The target was Prophage PssSM-03.

Target sequence: MSKPFDMELFLAGVLTGAHATRQRHLRQANAIQAAISNRWHRDNPWTWQRKHLAWFLNCHVNQHAESTRYYYLLTMHLLGLRLGKPWQFNLEAKVSNPHS

Starting nanobody (VHH), numbered sequentially along the chain: QVQLVESGGALVQPGGSLRLSCAASGFTYSSIMERWYRQAPGKEREWVAGIDADGGTTSYEDSVEGRFTISRDDARNTVYLQMNSLKPEDTAVYYCTKLEDDESRLVIYTYWGQGTQVTVSS

Computed backbone of the complex, before any changes:
């Protein structure tokens, strides 16, 4: 294995706000990194695609409170800012239409 | 005209087996995954199993692992839940879900089917 990608250094230029806020984003970015690395063997955010983030939101966030899911969306936005990518996600639940 | 249609729910004896099907049609965006949930009377809906679109990696809730198998037939646009060694606590309405990414609007849709009843009782 190569050395782990340094997520803290990578995000240093885009993390703002109070210390607790920055630490929450970093913990969440590390969680995203671990999940994507485990599933696709990509620990370097420069290699990530929108589909990897969409997968994470729906595979690992489902058991969290709504506020925690919202914070993951903010963390993904920060990752996108650092990478120059439009990683914004709105979540909509729909019922399929045999019930009309 | 997005449709998810579950079928295969039935009354079975403890120890029995059942296969649920979820036929999907009308989906046009990028597929993310399919999941099965269940809801017993008076309880919150709970996740049971999932299969992601890329590579078909599966995952299971602890109480069903080893007994249930999720699978997908891409040619038929159908997801299955094979349920073996059924127990009375597996009694629930089972729901199929499908997730799509609409990249142009930056929205992830989660679609829910109508559910199919599974009853495990002697």
């Amino acid at each position: 294995m190569s050395k782990p990608f340094d997520m803290e250094l990578f995000l240093a230029g885009v993390l703002t706000g109070a210390h607790a806020t920055r630490q929450r984003h970093l913990r969440q970015a590390n969680a995203i990194q671990a999940a994507i690395s485990n599933r696709w063997h990509r620990d370097n955010p420069w290699t990530w695609q929108r589909k990897h983030l969409a997968w994470f939101l729906n595979c690992h966030v489902n058991q969290h409170a709504e506020s925690t899911r919202y914070y993951y969306l903010l963390t993904m936005h920060l990752l996108g800012l650092r990478l120059g990518k439009p990683w914004q996600f709105n979540l909509e639940a729909k019922v399929s239409n045999p019930h009309s | 005209q997005v449709q998810l249609v579950e079928s295969g729910g039935a009354l079975v004896q403890p120890g029995g087996s059942l296969r649920l099907s979820c036929a999907a049609s009308g989906f046009t965006y990028s597929s993310i995954m399919e999941r099965w949930y269940r809801q017993a009377p008076g309880k919150e809906r709970e996740w049971v199993a999932g299969i992601d679109a890329d590579g078909g990696t599966t995952s299971y809730e602890d109480s069903v692992e080893g007994r249930f198998t999720i699978s997908r037939d891409d040619a038929r646009n159908t997801v299955y839940l094979q349920m073996n060694s059924l127990k009375p606590e597996d009694t629930a309405v089972y729901y199929c879900t499908k997730l799509e990414d609409d990249e142009s609007r930056l929205v992830i849709y989660t679609y829910w089917g109508q559910g199919t009843q599974v009853t495990v009782s002697s």

All structures and binding effects described here were predicted by a model, and experiments might show something different.

## Step 1: D52E

The CDR2 edit D52E sharply decreased predicted affinity relative to the starting design. Binder Asp52 had formed a salt bridge with target Arg39, and had both hydrogen-bonded to and packed against target Trp55. Glutamate kept the charge and added one methylene, but the variant could not be placed reliably on the target, so no new contacts were available to explain the loss. The starting design remained the current lead.

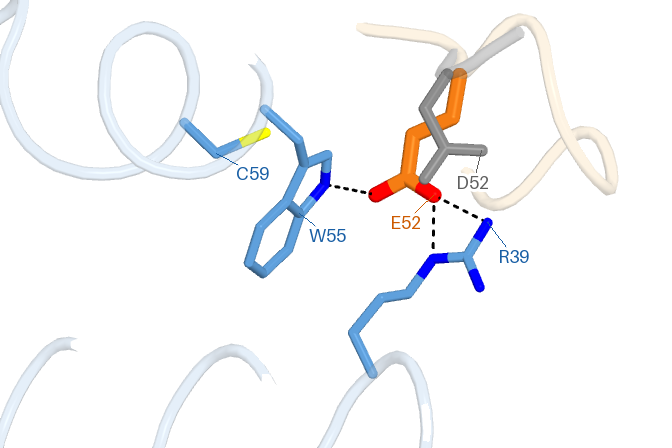
D52E is shown with the old side chain in gray, the new one in orange, and target Arg39, Trp55 and Cys59 in blue. In every panel, a dashed line is a polar contact in that particular model; the description keeps to bonds found in a majority of the models.

## Step 2: L99V

With L99V in CDR3, predicted affinity increased, and the variant became the current lead. Leucine and valine both rested against Asn58 in a target helix. Elsewhere, binder Ile32 gained contact with target Lys51, while binder Asp52 and Ile108 stopped packing against target Trp55 and Ala54, respectively. The shorter side chain may have fitted more easily beside the helix, although the contacts gave no clear reason for the gain.

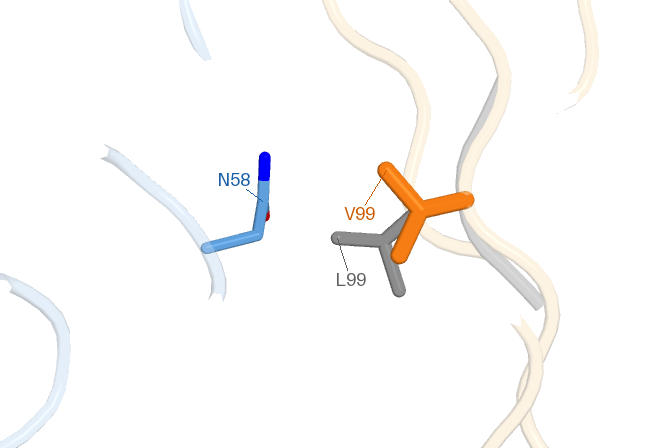
L99V is shown beside target Asn58.

## Step 3: Y109N

The CDR3 variant Y109N underperformed the current lead in silico by a wide margin and was dropped. Binder Tyr109 had lain against Glu92 and Lys94 on the target strand that paired with the CDR3 backbone. With asparagine, no dependable binding mode emerged. A small amide probably could not cover those long side chains as the aromatic ring had.

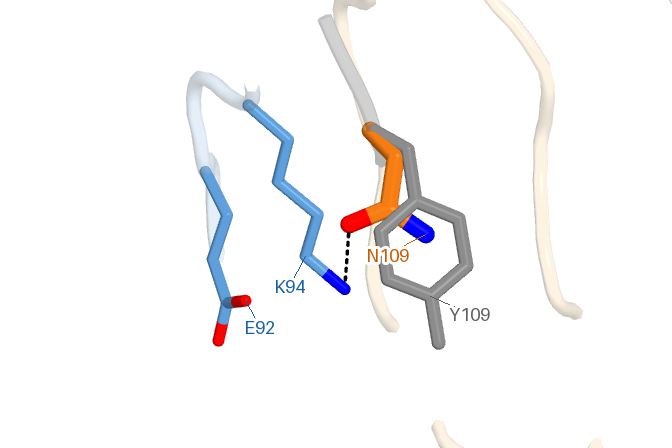
Y109N is shown with target Glu92 and Lys94.

## Step 4: D52E+Y111W

D52E+Y111W, spanning CDR2 and CDR3, outperformed the current lead in silico, and both edits were carried forward. Binder Glu52 kept the salt bridge to target Arg39 and the hydrogen bond to Trp55, and added packing against Trp55 and Cys59. Binder Tyr111 had touched only target Lys94, whereas the larger Trp111 also covered Val95 and Ser96.

Either added surface could have helped, so neither edit could be credited alone. The contrast with step 1 suggested that the effect of Glu52 depended on its background, which now included Val99 and Trp111.

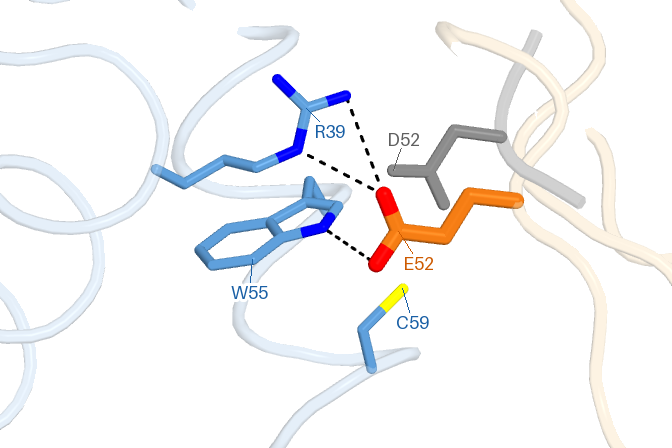
The D52E edit of the pair is shown with target Arg39, Trp55 and Cys59.

## Step 5: E52M

Predicted affinity decreased steeply with E52M in CDR2, and the edit was rejected. Methionine had a similar reach to glutamate but no carboxylate to pair with target Arg39 or accept the hydrogen bond from target Trp55. Losing that polar anchor was a plausible reason why the modelled complex became uncertain.

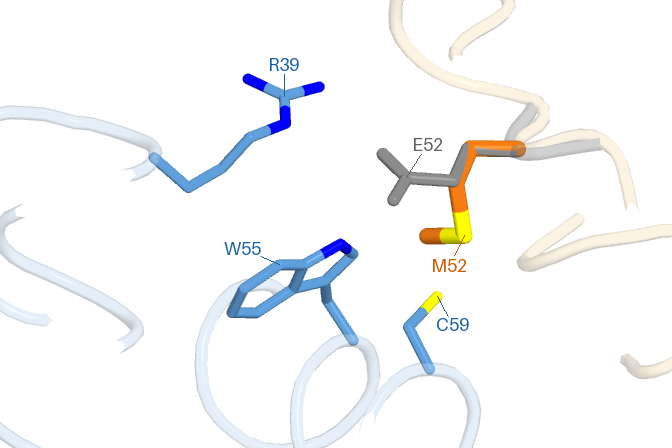
E52M is laid onto the earlier design's pose, beside target Arg39, Trp55 and Cys59.

## Step 6: D102G

D102G in CDR3 also caused a large decrease in predicted affinity and was not kept. Binder Asp102 had only grazed target Arg50, yet the glycine variant had no well-defined position on the target. Direct contacts did not account for this. Glycine may have made the loop too flexible to hold the neighbouring residues in place.

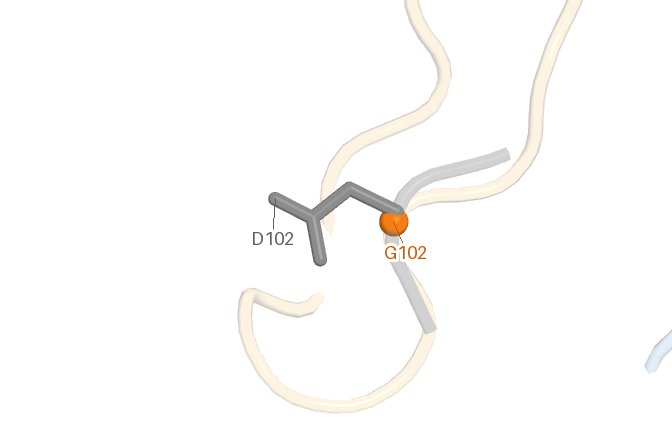
D102G is shown with no target residue close enough to be drawn.

## Step 7: W111R

The variant carrying W111R in CDR3 greatly underperformed in silico, so the current lead kept its tryptophan. That ring had spread across target Lys94, Val95 and Ser96, and no trustworthy arrangement of the two chains was found with arginine. Exchanging a broad aromatic face for a flexible, positively charged side chain likely cost packing and may have repelled Lys94.

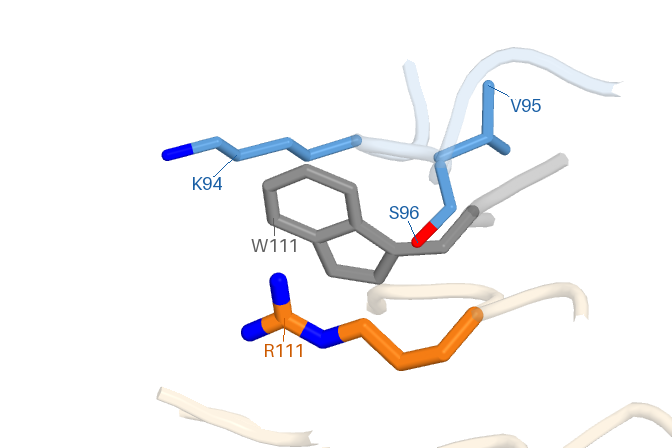
W111R is shown against target Lys94, Val95 and Ser96.

## Step 8: E52V

E52V in CDR2 strongly decreased predicted affinity and was discarded. Binder Val52 still touched target Trp55, but the hydrogen bond to that residue, the salt bridge to Arg39 and the packing against Cys59 were gone. Together with the methionine result, this suggested that hydrophobic contact could not substitute for an acidic group here.

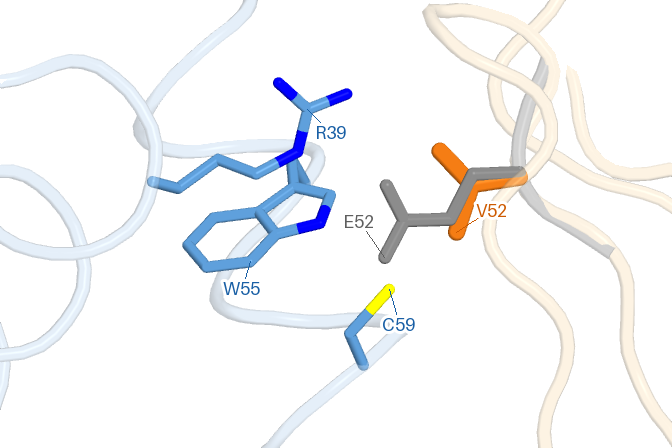
E52V is shown with target Arg39, Trp55 and Cys59.

## Step 9: R35S

A large decrease in predicted affinity followed R35S in CDR1, leaving the current lead unchanged. Binder Arg35 had hydrogen-bonded to the backbone of target Asn58 and leaned against Asn62. Serine still made a hydrogen bond to Asn58 but no longer reached Asn62. Binder Ile32, Glu52 and Asp54 also lost contacts, while Met33 and Asp101 gained some. The long arginine may therefore have helped set how the binder sat on the helix.

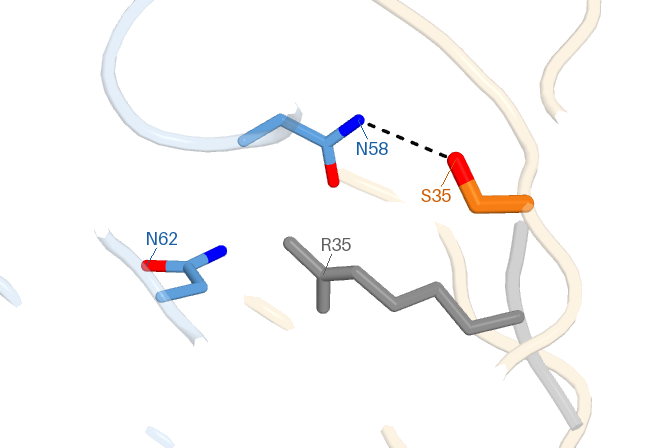
R35S is shown near target Asn58 and Asn62.

## Step 10: E52D+E103F

E52D+E103F, in CDR2 and CDR3, substantially underperformed the current lead in silico, and neither edit was retained. Binder Asp52 preserved the polar bonds to target Arg39 and Trp55 but gave up packing against Trp55 and Cys59. Binder Phe103 lay against target Arg50 as glutamate had, though without a complementary charge. Shorter reach, lost charge or both could have been responsible.

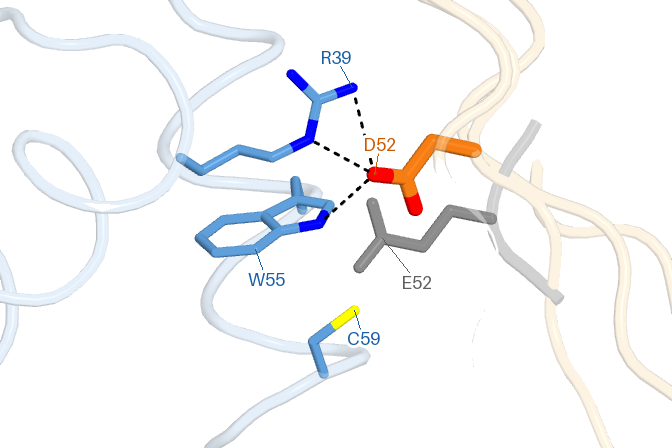
The E52D edit of the pair is shown with target Arg39, Trp55 and Cys59.

## Step 11: D101G

Predicted affinity decreased markedly with D101G in CDR3, which was set aside. Binder Asp101 had formed a salt bridge with Arg50 on the target helix, and the glycine variant could not be positioned with confidence. Removing the charge pair was a likely cause, although added loop flexibility could also have contributed.

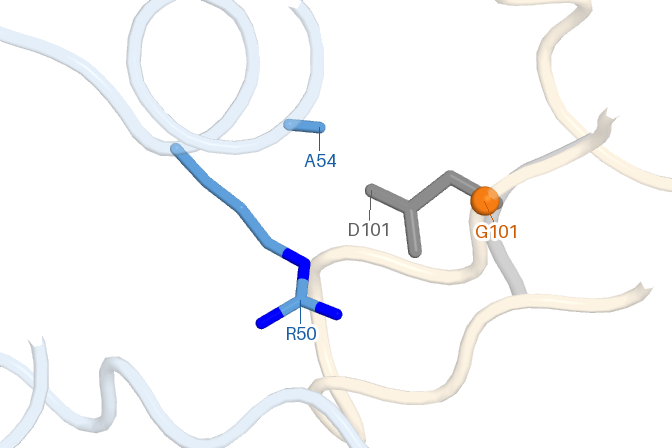
D101G is laid onto the earlier design's pose, with target Arg50 and Ala54.

## Step 12: M33L+D101E

M33L+D101E, in CDR1 and CDR3, heavily underperformed in silico and was not adopted. In the current lead, binder Met33 packed against target Asn58 and Cys59, and binder Asp101 paired with target Arg50. Both edits preserved chemical character while changing shape or length, yet no reliable complex resulted. This step alone could not separate their effects.

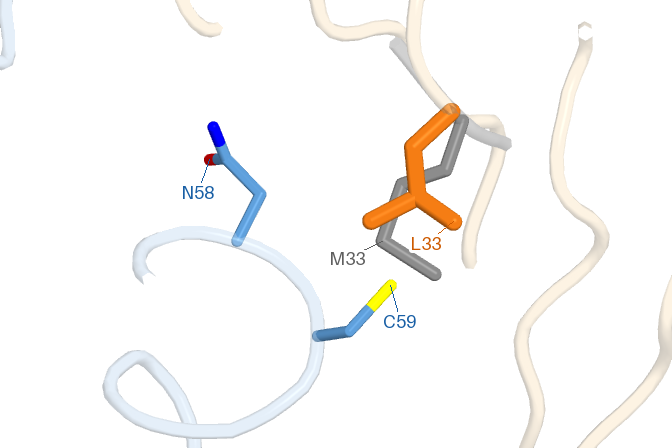
The M33L edit of the pair is shown with target Asn58 and Cys59.

## Step 13: M33L

On its own, M33L left predicted affinity essentially unchanged, and the current lead kept methionine. Binder Leu33 maintained contact with target Asn58 but not Cys59, while binder Asp54 gained a salt bridge to target Lys51. Because leucine was tolerated, the loss in step 12 probably came from D101E or from the combination. The longer glutamate may have misplaced its charge relative to target Arg50.

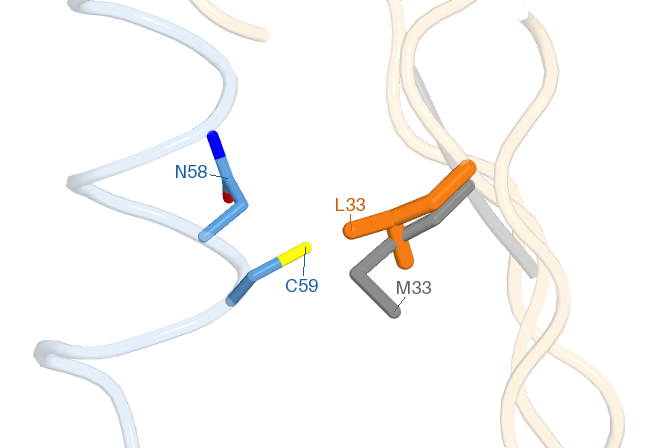
M33L is shown beside target Asn58 and Cys59.

## Step 14: R35G

The CDR1 edit R35G greatly decreased predicted affinity and was dropped. Glycine made no stable contact with the target, forfeiting arginine's interactions with target Asn58 and Asn62. Binder framework residues Tyr37 and Trp47 picked up contacts with the helix, but binder Glu52 lost its hydrogen bond to target Trp55. As with serine, shortening this side chain appeared to disturb the surrounding interface.

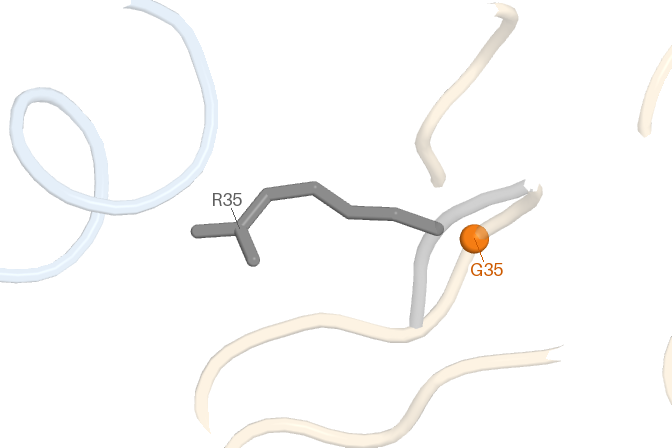
R35G is shown with the old binder laid onto the new pose and no target residue near enough to be drawn.

## Step 15: E103W

The CDR3 variant E103W underperformed the current lead in silico and was not carried forward. Tryptophan packed against target Arg50 just as glutamate had, so the contacts did not explain the decrease. One possibility was that binder Glu103 attracted the arginine electrostatically even without a salt bridge, which a neutral ring could not match.

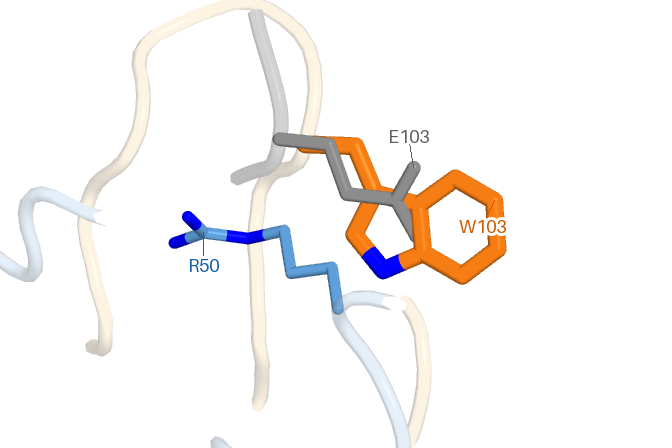
E103W is shown next to target Arg50.

## Step 16: E103W+I108F

With E103W+I108F, both in CDR3, predicted affinity decreased sharply, and the pair was rejected. Binder Ile108 had nestled among target Ala54, Phe89 and Leu91 while its backbone hydrogen-bonded to target Asn90 and Glu92. The variant had no convincing binding mode. Since E103W alone had cost less, I108F probably added to the damage, perhaps because its ring did not fit between helix and strand.

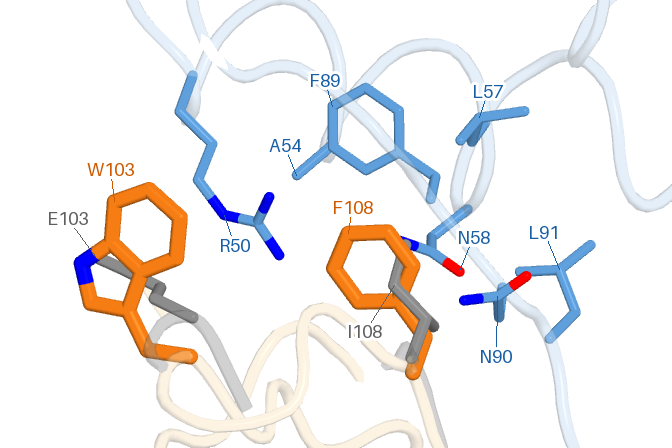
E103W+I108F is shown with target residues including Arg50, Ala54, Phe89 and Leu91.

## Step 17: I32Y+I108L

I32Y+I108L, in CDR1 and CDR3, underperformed the current lead in silico by a large margin, so both isoleucines stayed. Binder Ile32 had touched target Asn58, and binder Ile108 had occupied the hydrophobic site between helix and strand. The variant's placement was too uncertain to assign contacts. Tyrosine may have crowded the helix, or leucine's different branching may have suited its site poorly, but neither edit was tested alone.

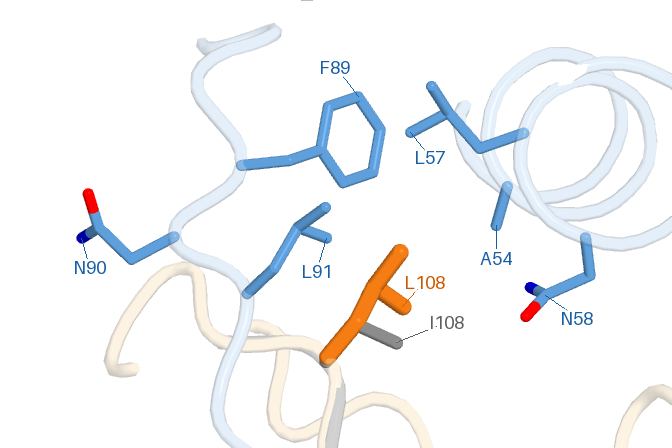
The I108L edit of the pair is shown with target residues including Ala54, Phe89 and Leu91.

## Step 18: V107T

V107T in CDR3 increased predicted affinity and was carried forward. Threonine, similar in shape to valine, preserved the packing against target Asn90 and Glu92 and added a hydrogen bond to Asn90. Binder Leu106 lost one hydrogen bond to that residue but kept its backbone pairing, and binder Gln1 gained packing against target Ser100. The hydroxyl likely suited this polar face of the strand better than a methyl group.

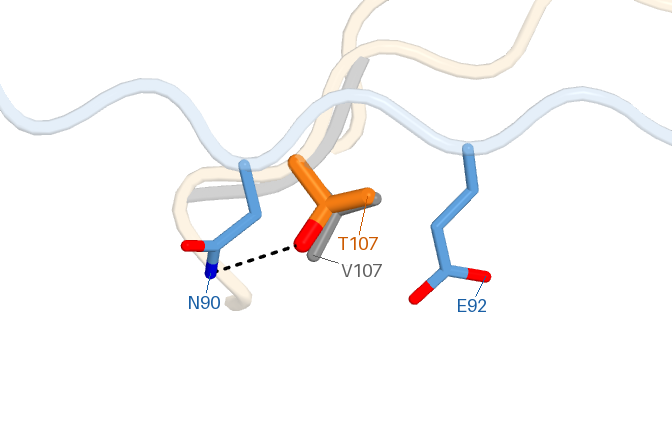
V107T is shown with target Asn90 and Glu92.

## What the predictions favored

The best design overall carried D52E+L99V+V107T+Y111W. It far outperformed the starting design in silico, and its interface was predicted with moderate confidence.

Final sequence: QVQLVESGGALVQPGGSLRLSCAASGFTYSSIMERWYRQAPGKEREWVAGIEADGGTTSYEDSVEGRFTISRDDARNTVYLQMNSLKPEDTAVYYCTKVEDDESRLTIYTWWGQGTQVTVSS

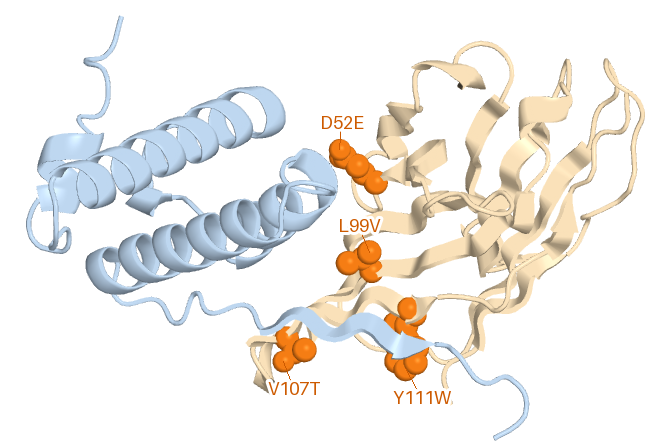
The whole final complex is shown with the target in pale blue, the binder in pale orange and the side chains that differ from the start as orange spheres.

The predictions favored a binder whose residues 106 to 112 paired, backbone to backbone, with the target from Asn90 to Ser96. Along this stretch, they preferred a small hydroxyl-bearing residue at 107, isoleucine at 108 against target Ala54, Phe89 and Leu91, and aromatic rings at 109 and 111 flanking target Lys94.

On the helical surface, they favored acidic binder residues facing the target's arginines: position 52 opposite Arg39, with glutamate succeeding alongside Val99 and Trp111, and Asp101 and Glu103 beside Arg50. Around target Asn58, the preferred binder side chains were a long arginine at 35, a compact valine at 99, and either methionine or leucine at 33.

The predictions argued against hydrophobic replacements at 52, very small residues at 35, glycine at 101 or 102, aromatics at 103, asparagine at 109 and arginine at 111. Replacing binder Ile108 also looked unfavorable, although that evidence came only from paired edits.